Changing an antibody Fv against a HalOD1 domain

The target is a HalOD1 output domain-containing protein from Natrinema: MTKNENGRIHRFDSIADETPTEAVIRSHASLRDKQPIDLSPLADAIPCNALNALVNTGDEVTVTFTYEGTQTTVHGDGEIVIHEPA

The starting Fv, numbered sequentially along each chain, is: VH: QVQLQQSGAEVKKPGESLKISCKGSGYDFTISFIGWVRQMPGKGLEWMGIILPGADDIRYSPSFQGQVTISADKSISTAYMQWSSLKASDTAMYYCARTSHYIGIIVRSNSDDPEEIWGQGTMVTVSS VL: DIQMTQSPSTLSASVGDRVTITCRASQSISSGLAWYQQKPGKAPKLLIYQASTLQSGVPSRFSGSESGTEFTLTISSLQPDDFATYYCQQQFSEPLTFGQGTKLEIK

Structure prediction before any mutation:
């Protein structure tokens, strides 16, 4: 996993057998040095089944939403991009 | 070209059932939201609900929960609205609309697609 | 439910006028607001989403702004094609409520 440390854009890759939902939670937990249980419920930002279904449609699909005060983009190829506000 | 084609006008009596359709073409039906809007004669717009066909995720306005059924058939790129027993107060124009975003969620696969496209509407008249 | 109070109900104006239509939300909706145009017998047409972003193909004379819970649609120089009914809709939380509409009429 490669993390951009310039403080504005953070990139993560999904890992084997991980759902898009699990990848988002893991990426945010890692970014904030927290456990998943300490994050706000992802389901309040996006229905998890919808996220998983949309991202799994194809490599060129992206899904963007707000979570933990950031703009989070999930790519069909498995990349997670987290944009922290200024 | 993204298009939504709705089924034709309906004249019904109270108590009859009805299923109207909204067929999408020119885009991937599974990665877009289909919303439904009612407009009673001479009145404003009312949001009825929405479906994400790819996830079979259906949400209703509380005003319409239990009054209508929203569904989709992905194999023919068609969304539906259905009444089991029509009332005279169901007389209205019913629109479907395709959108790539919903409550701050944005889904993209082609940057040239319009953000939102509406069907032409289905007029439903229910009278004794 | 979030109430959307739209004003005025009817607005009379002439070609070339600058017009504004206001929509007020009963609570914070961030920038989650859309503006629609509807002509008689036609489906609504999206003009603006996210309070200020123009939909593709919409003329630049249309603009949207926000201040707190108050949202404004502005037409900088009214054209004959702009006489229609305008609706705001909050897109922040379910149910996605519309304003009551503003009918823009030729003076």
């Amino acid at each position: 996993m490669t993390k951009n440390e310039n403080g504005r854009i953070h990139r993560f890759d999904s890992i084997a057998d991980e759902t898009p939902t699990e990848a988002v939670i893991r990426s945010h937990a890692s970014l904030r040095d927290k456990q998943p249980i300490d994050l706000s419920p992802l389901a309040d930002a996006i229905p998890c089944n919808a996220l998983n279904a949309l991202v799994n449609t194809g490599d060129e699909v992206t899904v963007t939403f707000t979570y933990e005060g950031t703009q989070t983009t999930v790519h069909g190829d498995g990349e997670i991009v987290i944009h922290e506000p200024a | 070209q993204v298009q939504l084609q709705q089924s034709g006008a309906e004249v019904k009596k109270p108590g009859e059932s009805l299923k109207i359709s909204c067929k999408g073409s020119g885009y991937d039906f599974t990665i877009s939201f289909i919303g439904w809007v009612r407009q009673m004669p001479g009145k404003g717009l009312e949001w009825m609900g929405i479906i994400l066909p790819g996830a079979d995720d259906i949400r209703y306005s509380p005003s319409f929960q239990g009054q209508v059924t929203i569904s989709a058939d992905k194999s023919i790129s068609t969304a539906y609205m259905q009444w089991s027993s029509l009332k005279a107060s169901d007389t209205a124009m019913y629109y479907c609309a395709r959108t790539s975003h919903y409550i701050g969620i944005i889904v993209r696969s082609n940057s040239d697609d319009p953000e939102e496209i509406w069907g032409q509407g289905t007029m439903v008249t229910v009278s004794s | 439910d979030i109430q959307m109070t739209q004003s005025p109900s009817t607005l009379s104006a002439s070609v070339g006028d600058r017009v504004t239509i206001t929509c007020r939300a009963s609570q914070s909706i961030s920038s989650g607001l859309a503006w629609y145009q509807q002509k008689p017998g036609k489906a609504p047409k999206l003009l603006i989403y996210q309070a200020s972003t123009l939909q593709s193909g919409v003329p630049s004379r249309f603009s949207g702004s926000e201040s707190g819970t108050e949202f404004t649609l502005t037409i900088s120089s009214l054209q004959p094609d702009d006489f229609a009914t305008y609706y705001c809709q909050q897109q922040f939380s379910e149910p996605l409520t519309f304003g009551q509409g503003t009918k823009l009429e030729i003076k």

All structures and binding effects here, however believable, are computed rather than measured.

1. What happens with R to Y at VH position 108, S to A at VH 109 and Q to E at VL 91? In CDR-H3, R108 makes a backbone hydrogen bond with target T62 and S109 grazes target E60 and V61; Q91 has no lasting target contact. Predicted affinity falls, so the starting design remains the reference. The hydrogen bond and light contacts persist, leaving the loss unexplained.

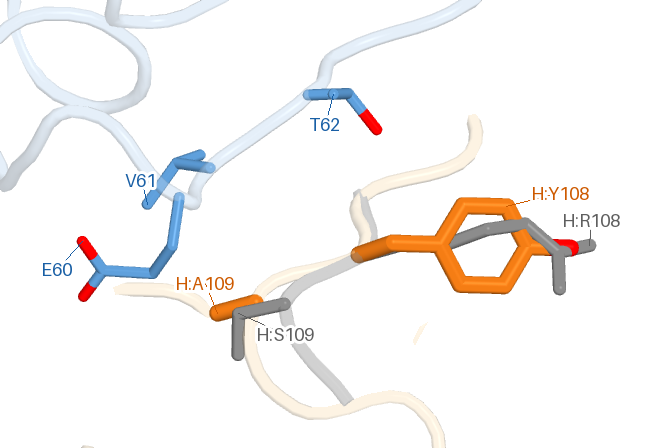
VH R to Y at 108 and S to A at 109 near target E60, V61 and T62, with old side chains gray, new ones orange and target residues blue. Each close-up shows one of several predicted models, with close polar atoms joined by dashes; the text goes by what most predictions agree on, which may be fewer bonds.

2. How does VH fare with I to V at 31, D to Y at 57 and H to F at 101? I31, in CDR-H1, rests against target L54 and T57; D57, in CDR-H2, brushes target P47 and A50; H101 stays off the target. Predicted affinity rises, and all three changes enter the reference. V31 keeps both contacts, F101 makes none, and Y57 settles against P47. An aromatic ring plausibly suits proline better than a carboxylate does, though this step cannot apportion credit.

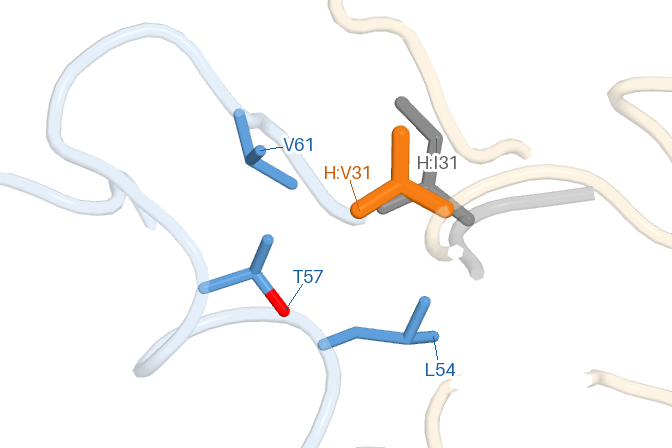
VH I to V at 31, with target L54, T57 and V61.

3. What about G to A at VL 32 and L to F at VL 96, where neither old residue holds a target contact? Predicted affinity is much lower, and the pair is dropped. The new residues also stay off the target, so contacts offer no explanation. The added bulk might disturb CDR-H3 or the pairing of the chains.

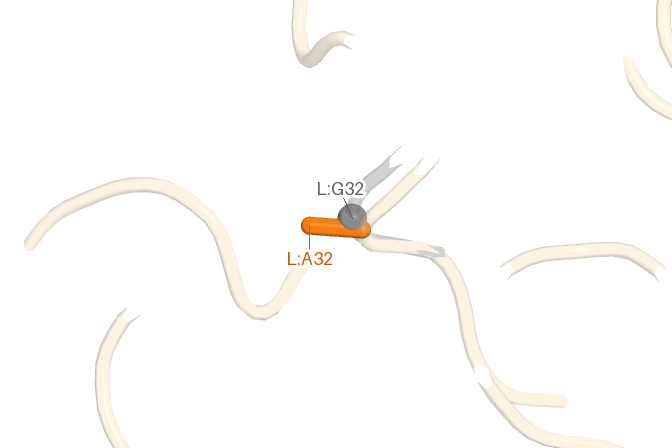
VL G to A at 32, with no target residue close enough to draw.

4. Suppose VH takes D to S at 28, which skims target T57, and R to G at 108, whose backbone bonds to target T62? The pair is predicted to impair binding and is not kept. S28 loses its contact. G108 retains the bond, but neighboring VH V107 leaves target V63. Glycine may make this stretch too flexible to lie neatly along the target's strand.

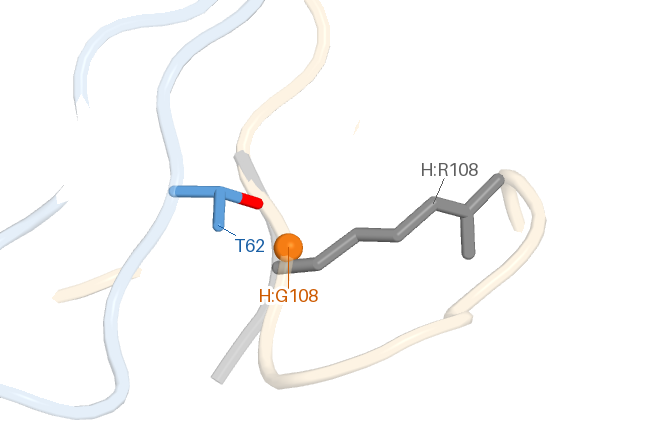
VH R to G at 108, with target T62.

5. What follows from G to N at 104, R to K at 108 and S to I at 109 in VH? G104 lies lightly along target T64, F65 and T66, R108 bonds to target T62, and S109 grazes target E60 and V61. Predicted affinity falls sharply, and the reference stands. Those contacts survive, while VH F33 gains target L54, VH I103 gains target P47 and VH V107 loses target V63. The loop appears to shift, perhaps because position 104 needs glycine's freedom to bend.

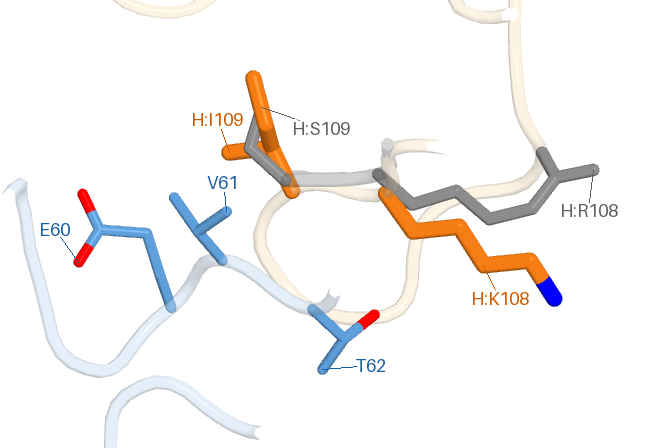
VH R to K at 108 and S to I at 109, with target E60, V61 and T62.

6. How do Y to K at 57, G to W at 104 and S to R at 109 affect VH? Y57 leans on target P47, while G104 and S109 skim the target stretch from E60 to T66. Predicted affinity is far lower, and none is retained. The complex cannot be modelled reliably, so new contacts are unknown. A charge beside proline or a large ring in place of glycine could each be responsible.

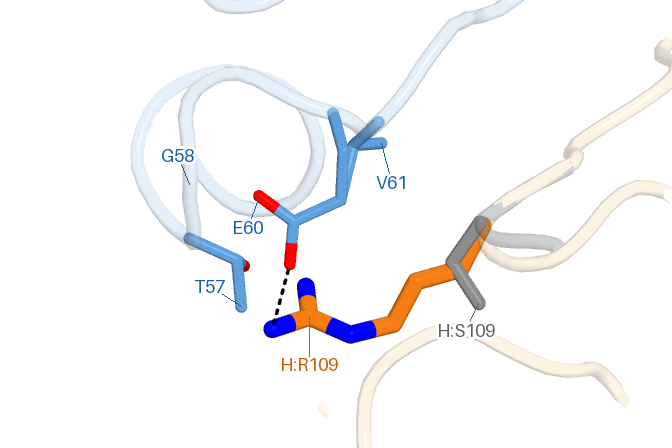
VH S to R at 109, with target T57, G58, E60 and V61.

7. And G to V at 54, S to V at 109 and N to K at 110 in VH? G54 only brushes target A53, S109 grazes target E60 and V61, and N110 has no regular partner. These changes are predicted to improve binding and form the new reference. V54 nestles against A53 and L54 on the target helix, K110 lies against E60, and V109 stays peripheral, although VH V107 loses target V63. Added nonpolar contact and a positive charge beside glutamate are both plausible contributors.

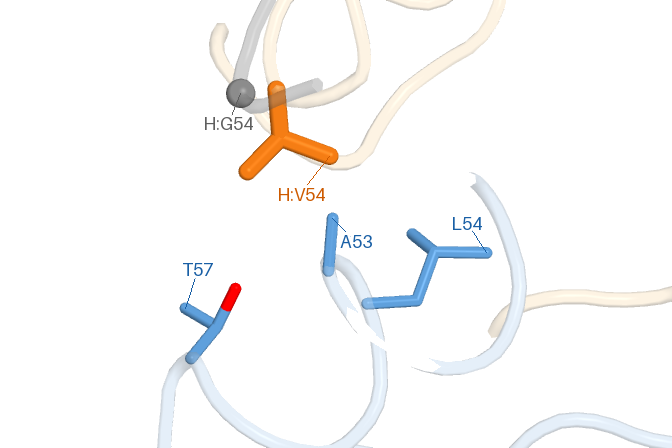
VH G to V at 54, with target A53, L54 and T57.

8. What comes of V to L at 31, L to K at 52 and I to V at 106 in VH? V31 and L52 both meet target L54, V31 also touches target T57, and I106 shares a backbone hydrogen bond with target T64. Predicted affinity falls steeply, so the reference is unchanged. No dependable binding arrangement emerges. Lysine is a likely suspect, since burying its charge against leucine would be costly, but it is not tested alone.

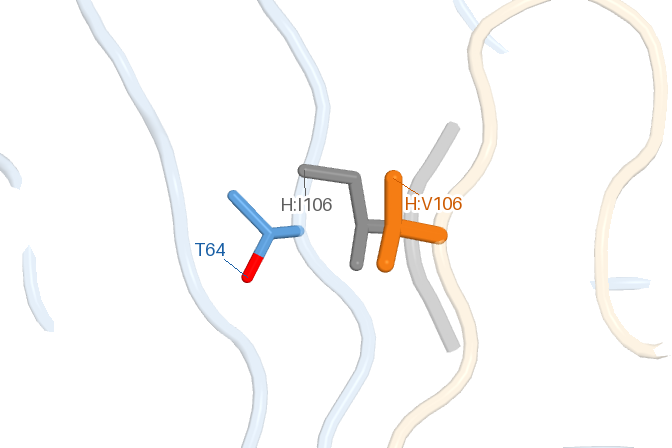
VH I to V at 106, with target T64.

9. What if VH has V to I at 54, which sits against target A53 and L54, and R to P at 108, which bonds to target T62? The pair is predicted to impair binding severely and is discarded. I54 keeps both helix contacts, but P108 merely grazes T62 and the hydrogen bond is gone. Proline has no backbone NH to donate and fits strand pairing poorly, making it the likelier cause.

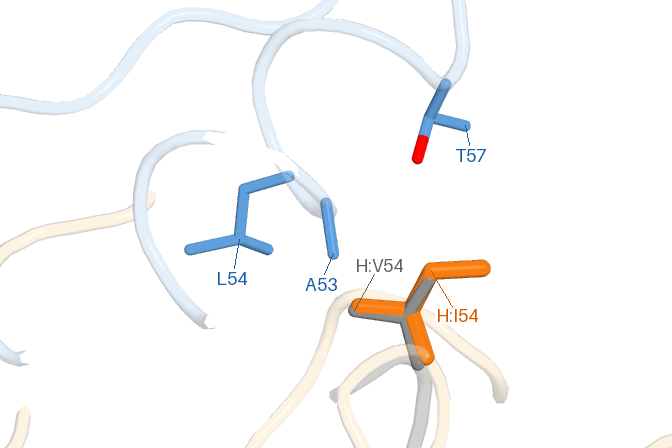
VH V to I at 54, with target A53, L54 and T57.

10. Where do I to M at 105 and K to S at 110 take VH? I105 touches target I46, and K110 lies against target E60. Predicted affinity is lower, and the reference holds. M105 reaches target I46, P47 and V63, while S110 trades close packing with E60 for a backbone hydrogen bond. The extra contacts may not repay the loss of lysine's charge or of isoleucine's rigid shape.

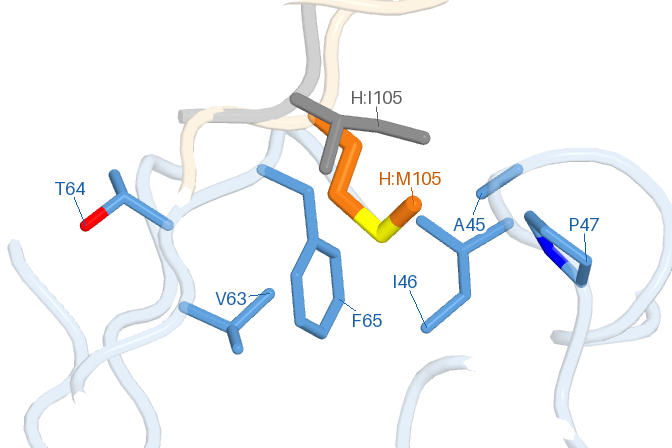
VH I to M at 105, with target A45, I46, P47, V63, T64 and F65.

11. What is the effect of Y to M at VH 57, which leans on target P47, with S to P at VH 100, which stays off the target? Predicted affinity is higher, and both changes join the reference. M57 keeps the P47 contact, and VH L52 regains an earlier contact with target A50. P100 does not engage the target. Methionine may fit more easily than tyrosine, or proline may stiffen the base of CDR-H3; the two effects are not separated.

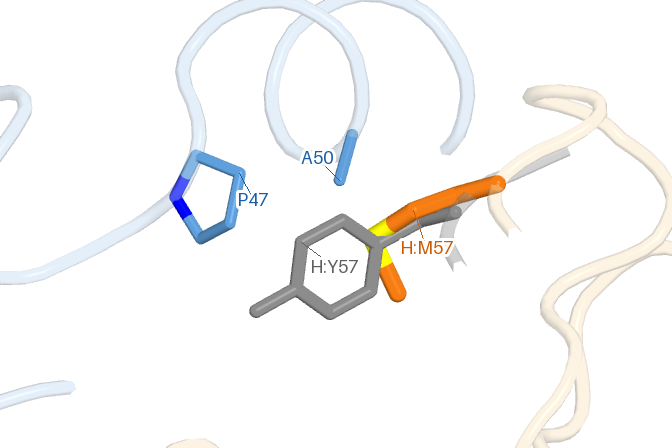
VH Y to M at 57, with target P47 and A50.

12. How does VH respond to L to Y at 52, G to S at 104 and S to V at 111? L52 fits against target A50 and L54, G104 skims target T64 and F65, and S111 brushes target E60. Predicted affinity falls a long way, and all three are rejected. The placement of the Fv is too uncertain to read contacts. Tyrosine could crowd the helix, and this is another setback involving the loss of G104.

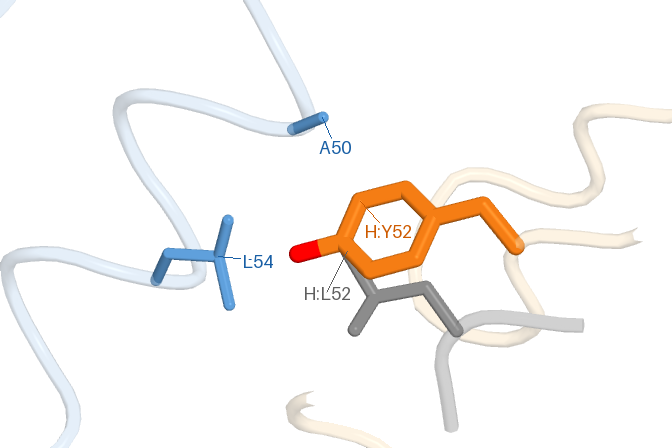
VH L to Y at 52, with target A50 and L54.

13. What about L to G at 52, I to V at 105 and K to F at 110 in VH? L52 covers target A50 and L54, I105 touches target I46, and K110 now both lies against target E60 and bonds to its backbone. The set is predicted to impair binding greatly and is left behind. G52 loses the helix, and VH M57 moves from target P47 to A50. V105 keeps I46, while F110 touches E60 without the hydrogen bond. A cavity at 52 and the missing charge probably both count.

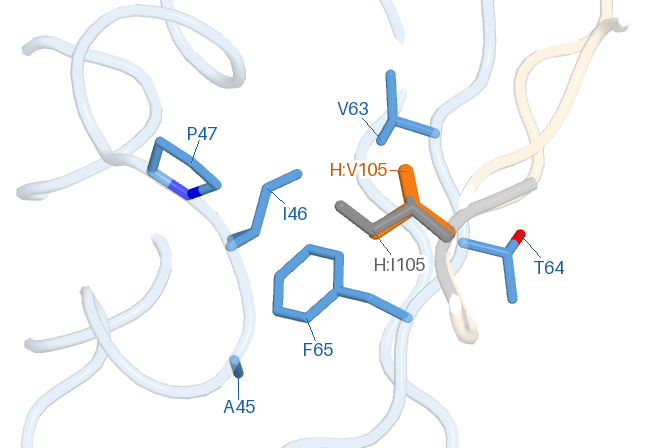
VH I to V at 105, with target A45, I46, P47, V63, T64 and F65.

14. What do L to F at 52, V to M at 54 and S to Y at 111 do in VH? L52 meets target A50 and L54, V54 meets target A53 and L54, and S111 grazes target E60. Predicted affinity is lower, leaving the reference in place. F52 adds A53, VH A55 gains target N49, and Y111 remains marginal, but M54 and VH V31 both lose target L54. The larger side chains seem to displace a close fit around that leucine.

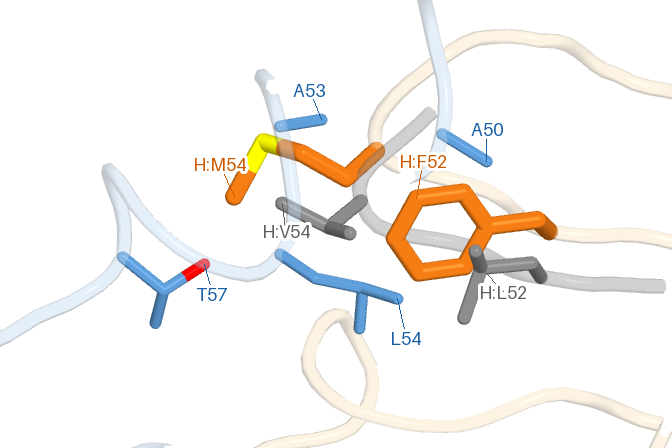
VH L to F at 52 and V to M at 54, with target A50, A53, L54 and T57.

15. Suppose VH instead takes L to A at 52, V to G at 54 and A to S at 55, three residues that together cover target A50, A53 and L54? Predicted affinity falls heavily, and the changes are set aside. A52 loses contact, G54 and S55 only skim the helix, and VH V31 leaves target L54. VH F33 reaches target L54 and VH Y102 reaches target P47, apparently too little to replace the lost nonpolar surface.

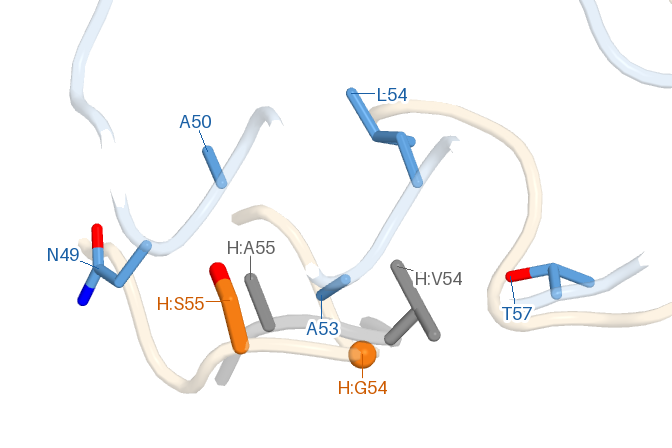
VH A to S at 55 and V to G at 54, with target N49, A50, A53, L54 and T57.

16. What results from D to S at VH 28, which skims target T57, and I to T at VH 106, whose backbone bonds to target T64? Predicted affinity is about the same, and the reference is retained. S28 loses its light contact and VH L52 loses target A50, but T106 preserves the bond. Threonine, branched like isoleucine, probably suits the extended backbone. The tolerance of S28 also points toward G108 as the trouble in step 4, though the reference differs.

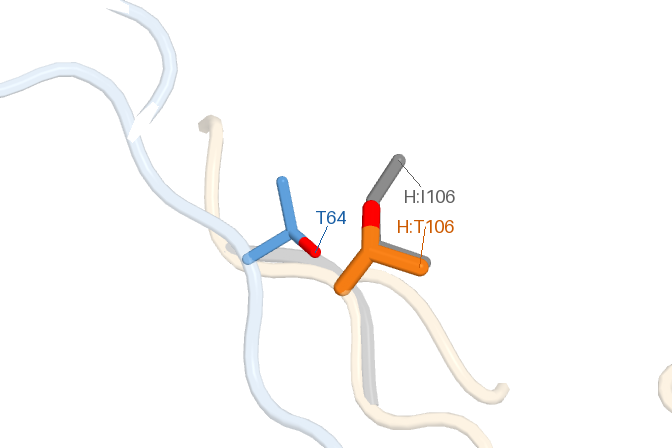
VH I to T at 106, with target T64.

17. How do L to P at 52, I to V at 106 and R to N at 108 play out in VH? L52 rests against target A50 and L54, while I106 and R108 bond to target T64 and T62. Predicted affinity is much lower, so none carries forward. Both bonds remain and VH V107 regains target V63, but P52 loses the helix and VH V31 loses target L54 and T57. Strand pairing appears unable to make up for a loosened hold on the helix.

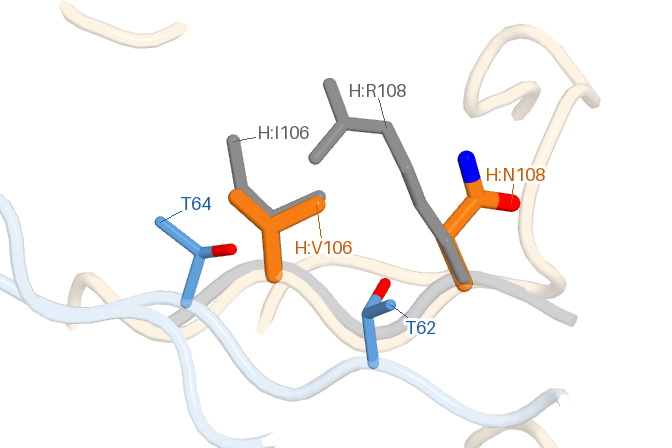
VH R to N at 108 and I to V at 106, with target T62 and T64.

18. What happens with I to H at VH 106, which bonds to target T64, and S to V at VH 111, which brushes target E60? The pair is predicted to impair binding markedly and is not adopted. H106 keeps the bond, and V111 drifts off E60. So small a contact change hardly explains the outcome; either side chain might alter the loop's preferred shape.

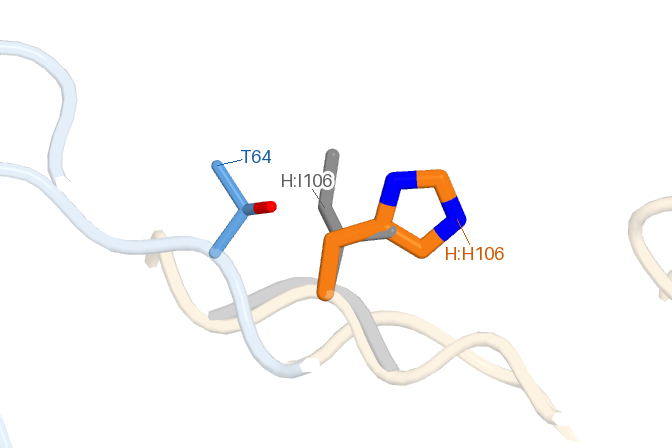
VH I to H at 106, with target T64.

The best design overall is the reference from step 11, with a confidently modelled interface and predicted affinity far higher than at the start. It carries VH V31, V54, M57, P100, F101, V109 and K110, with VL unchanged: VH: QVQLQQSGAEVKKPGESLKISCKGSGYDFTVSFIGWVRQMPGKGLEWMGIILPVADMIRYSPSFQGQVTISADKSISTAYMQWSSLKASDTAMYYCARTPFYIGIIVRVKSDDPEEIWGQGTMVTVSS VL: DIQMTQSPSTLSASVGDRVTITCRASQSISSGLAWYQQKPGKAPKLLIYQASTLQSGVPSRFSGSESGTEFTLTISSLQPDDFATYYCQQQFSEPLTFGQGTKLEIK

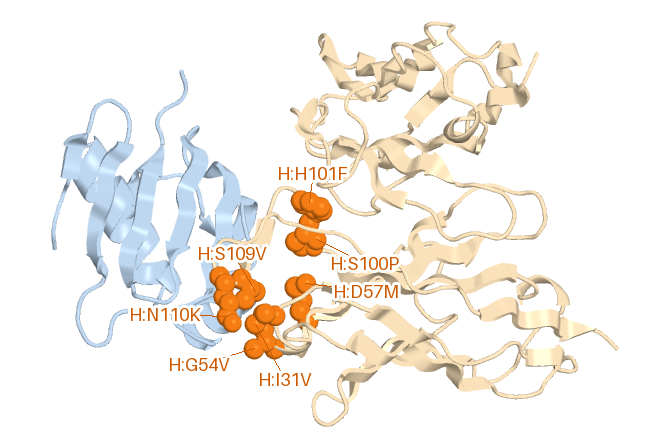
The final complex, with the target pale blue, the binder pale orange and side chains that differ from the start as orange spheres.

For this target, the predictions favor a binder that holds a helix and a neighboring strand together. On the helix, target A50, A53, L54 and T57 are best covered by modest, nonpolar side chains: VH V31, L52, V54 and A55. Every design replacing L52 has lower predicted affinity, although each includes other changes. Nearby, target I46 suits the branched VH I105, and target P47 an uncharged partner such as VH M57.

Along the strand, the predictions favor backbone hydrogen bonds from VH 106 to target T64 and VH 108 to target T62, with VH V107 between them touching target L54. Isoleucine or threonine serves at 106, and arginine remains preferred at 108. VH K110 adds a backbone bond and a complementary charge at target E60.

The predictions argue against cavities, bulky rings or charge at VH 52, proline in the paired strand, replacing VH G104, and enlarging VL 32 and 96 together. Because the changes come in groups, these preferences are inferences, and additional contacts alone do not ensure higher predicted affinity.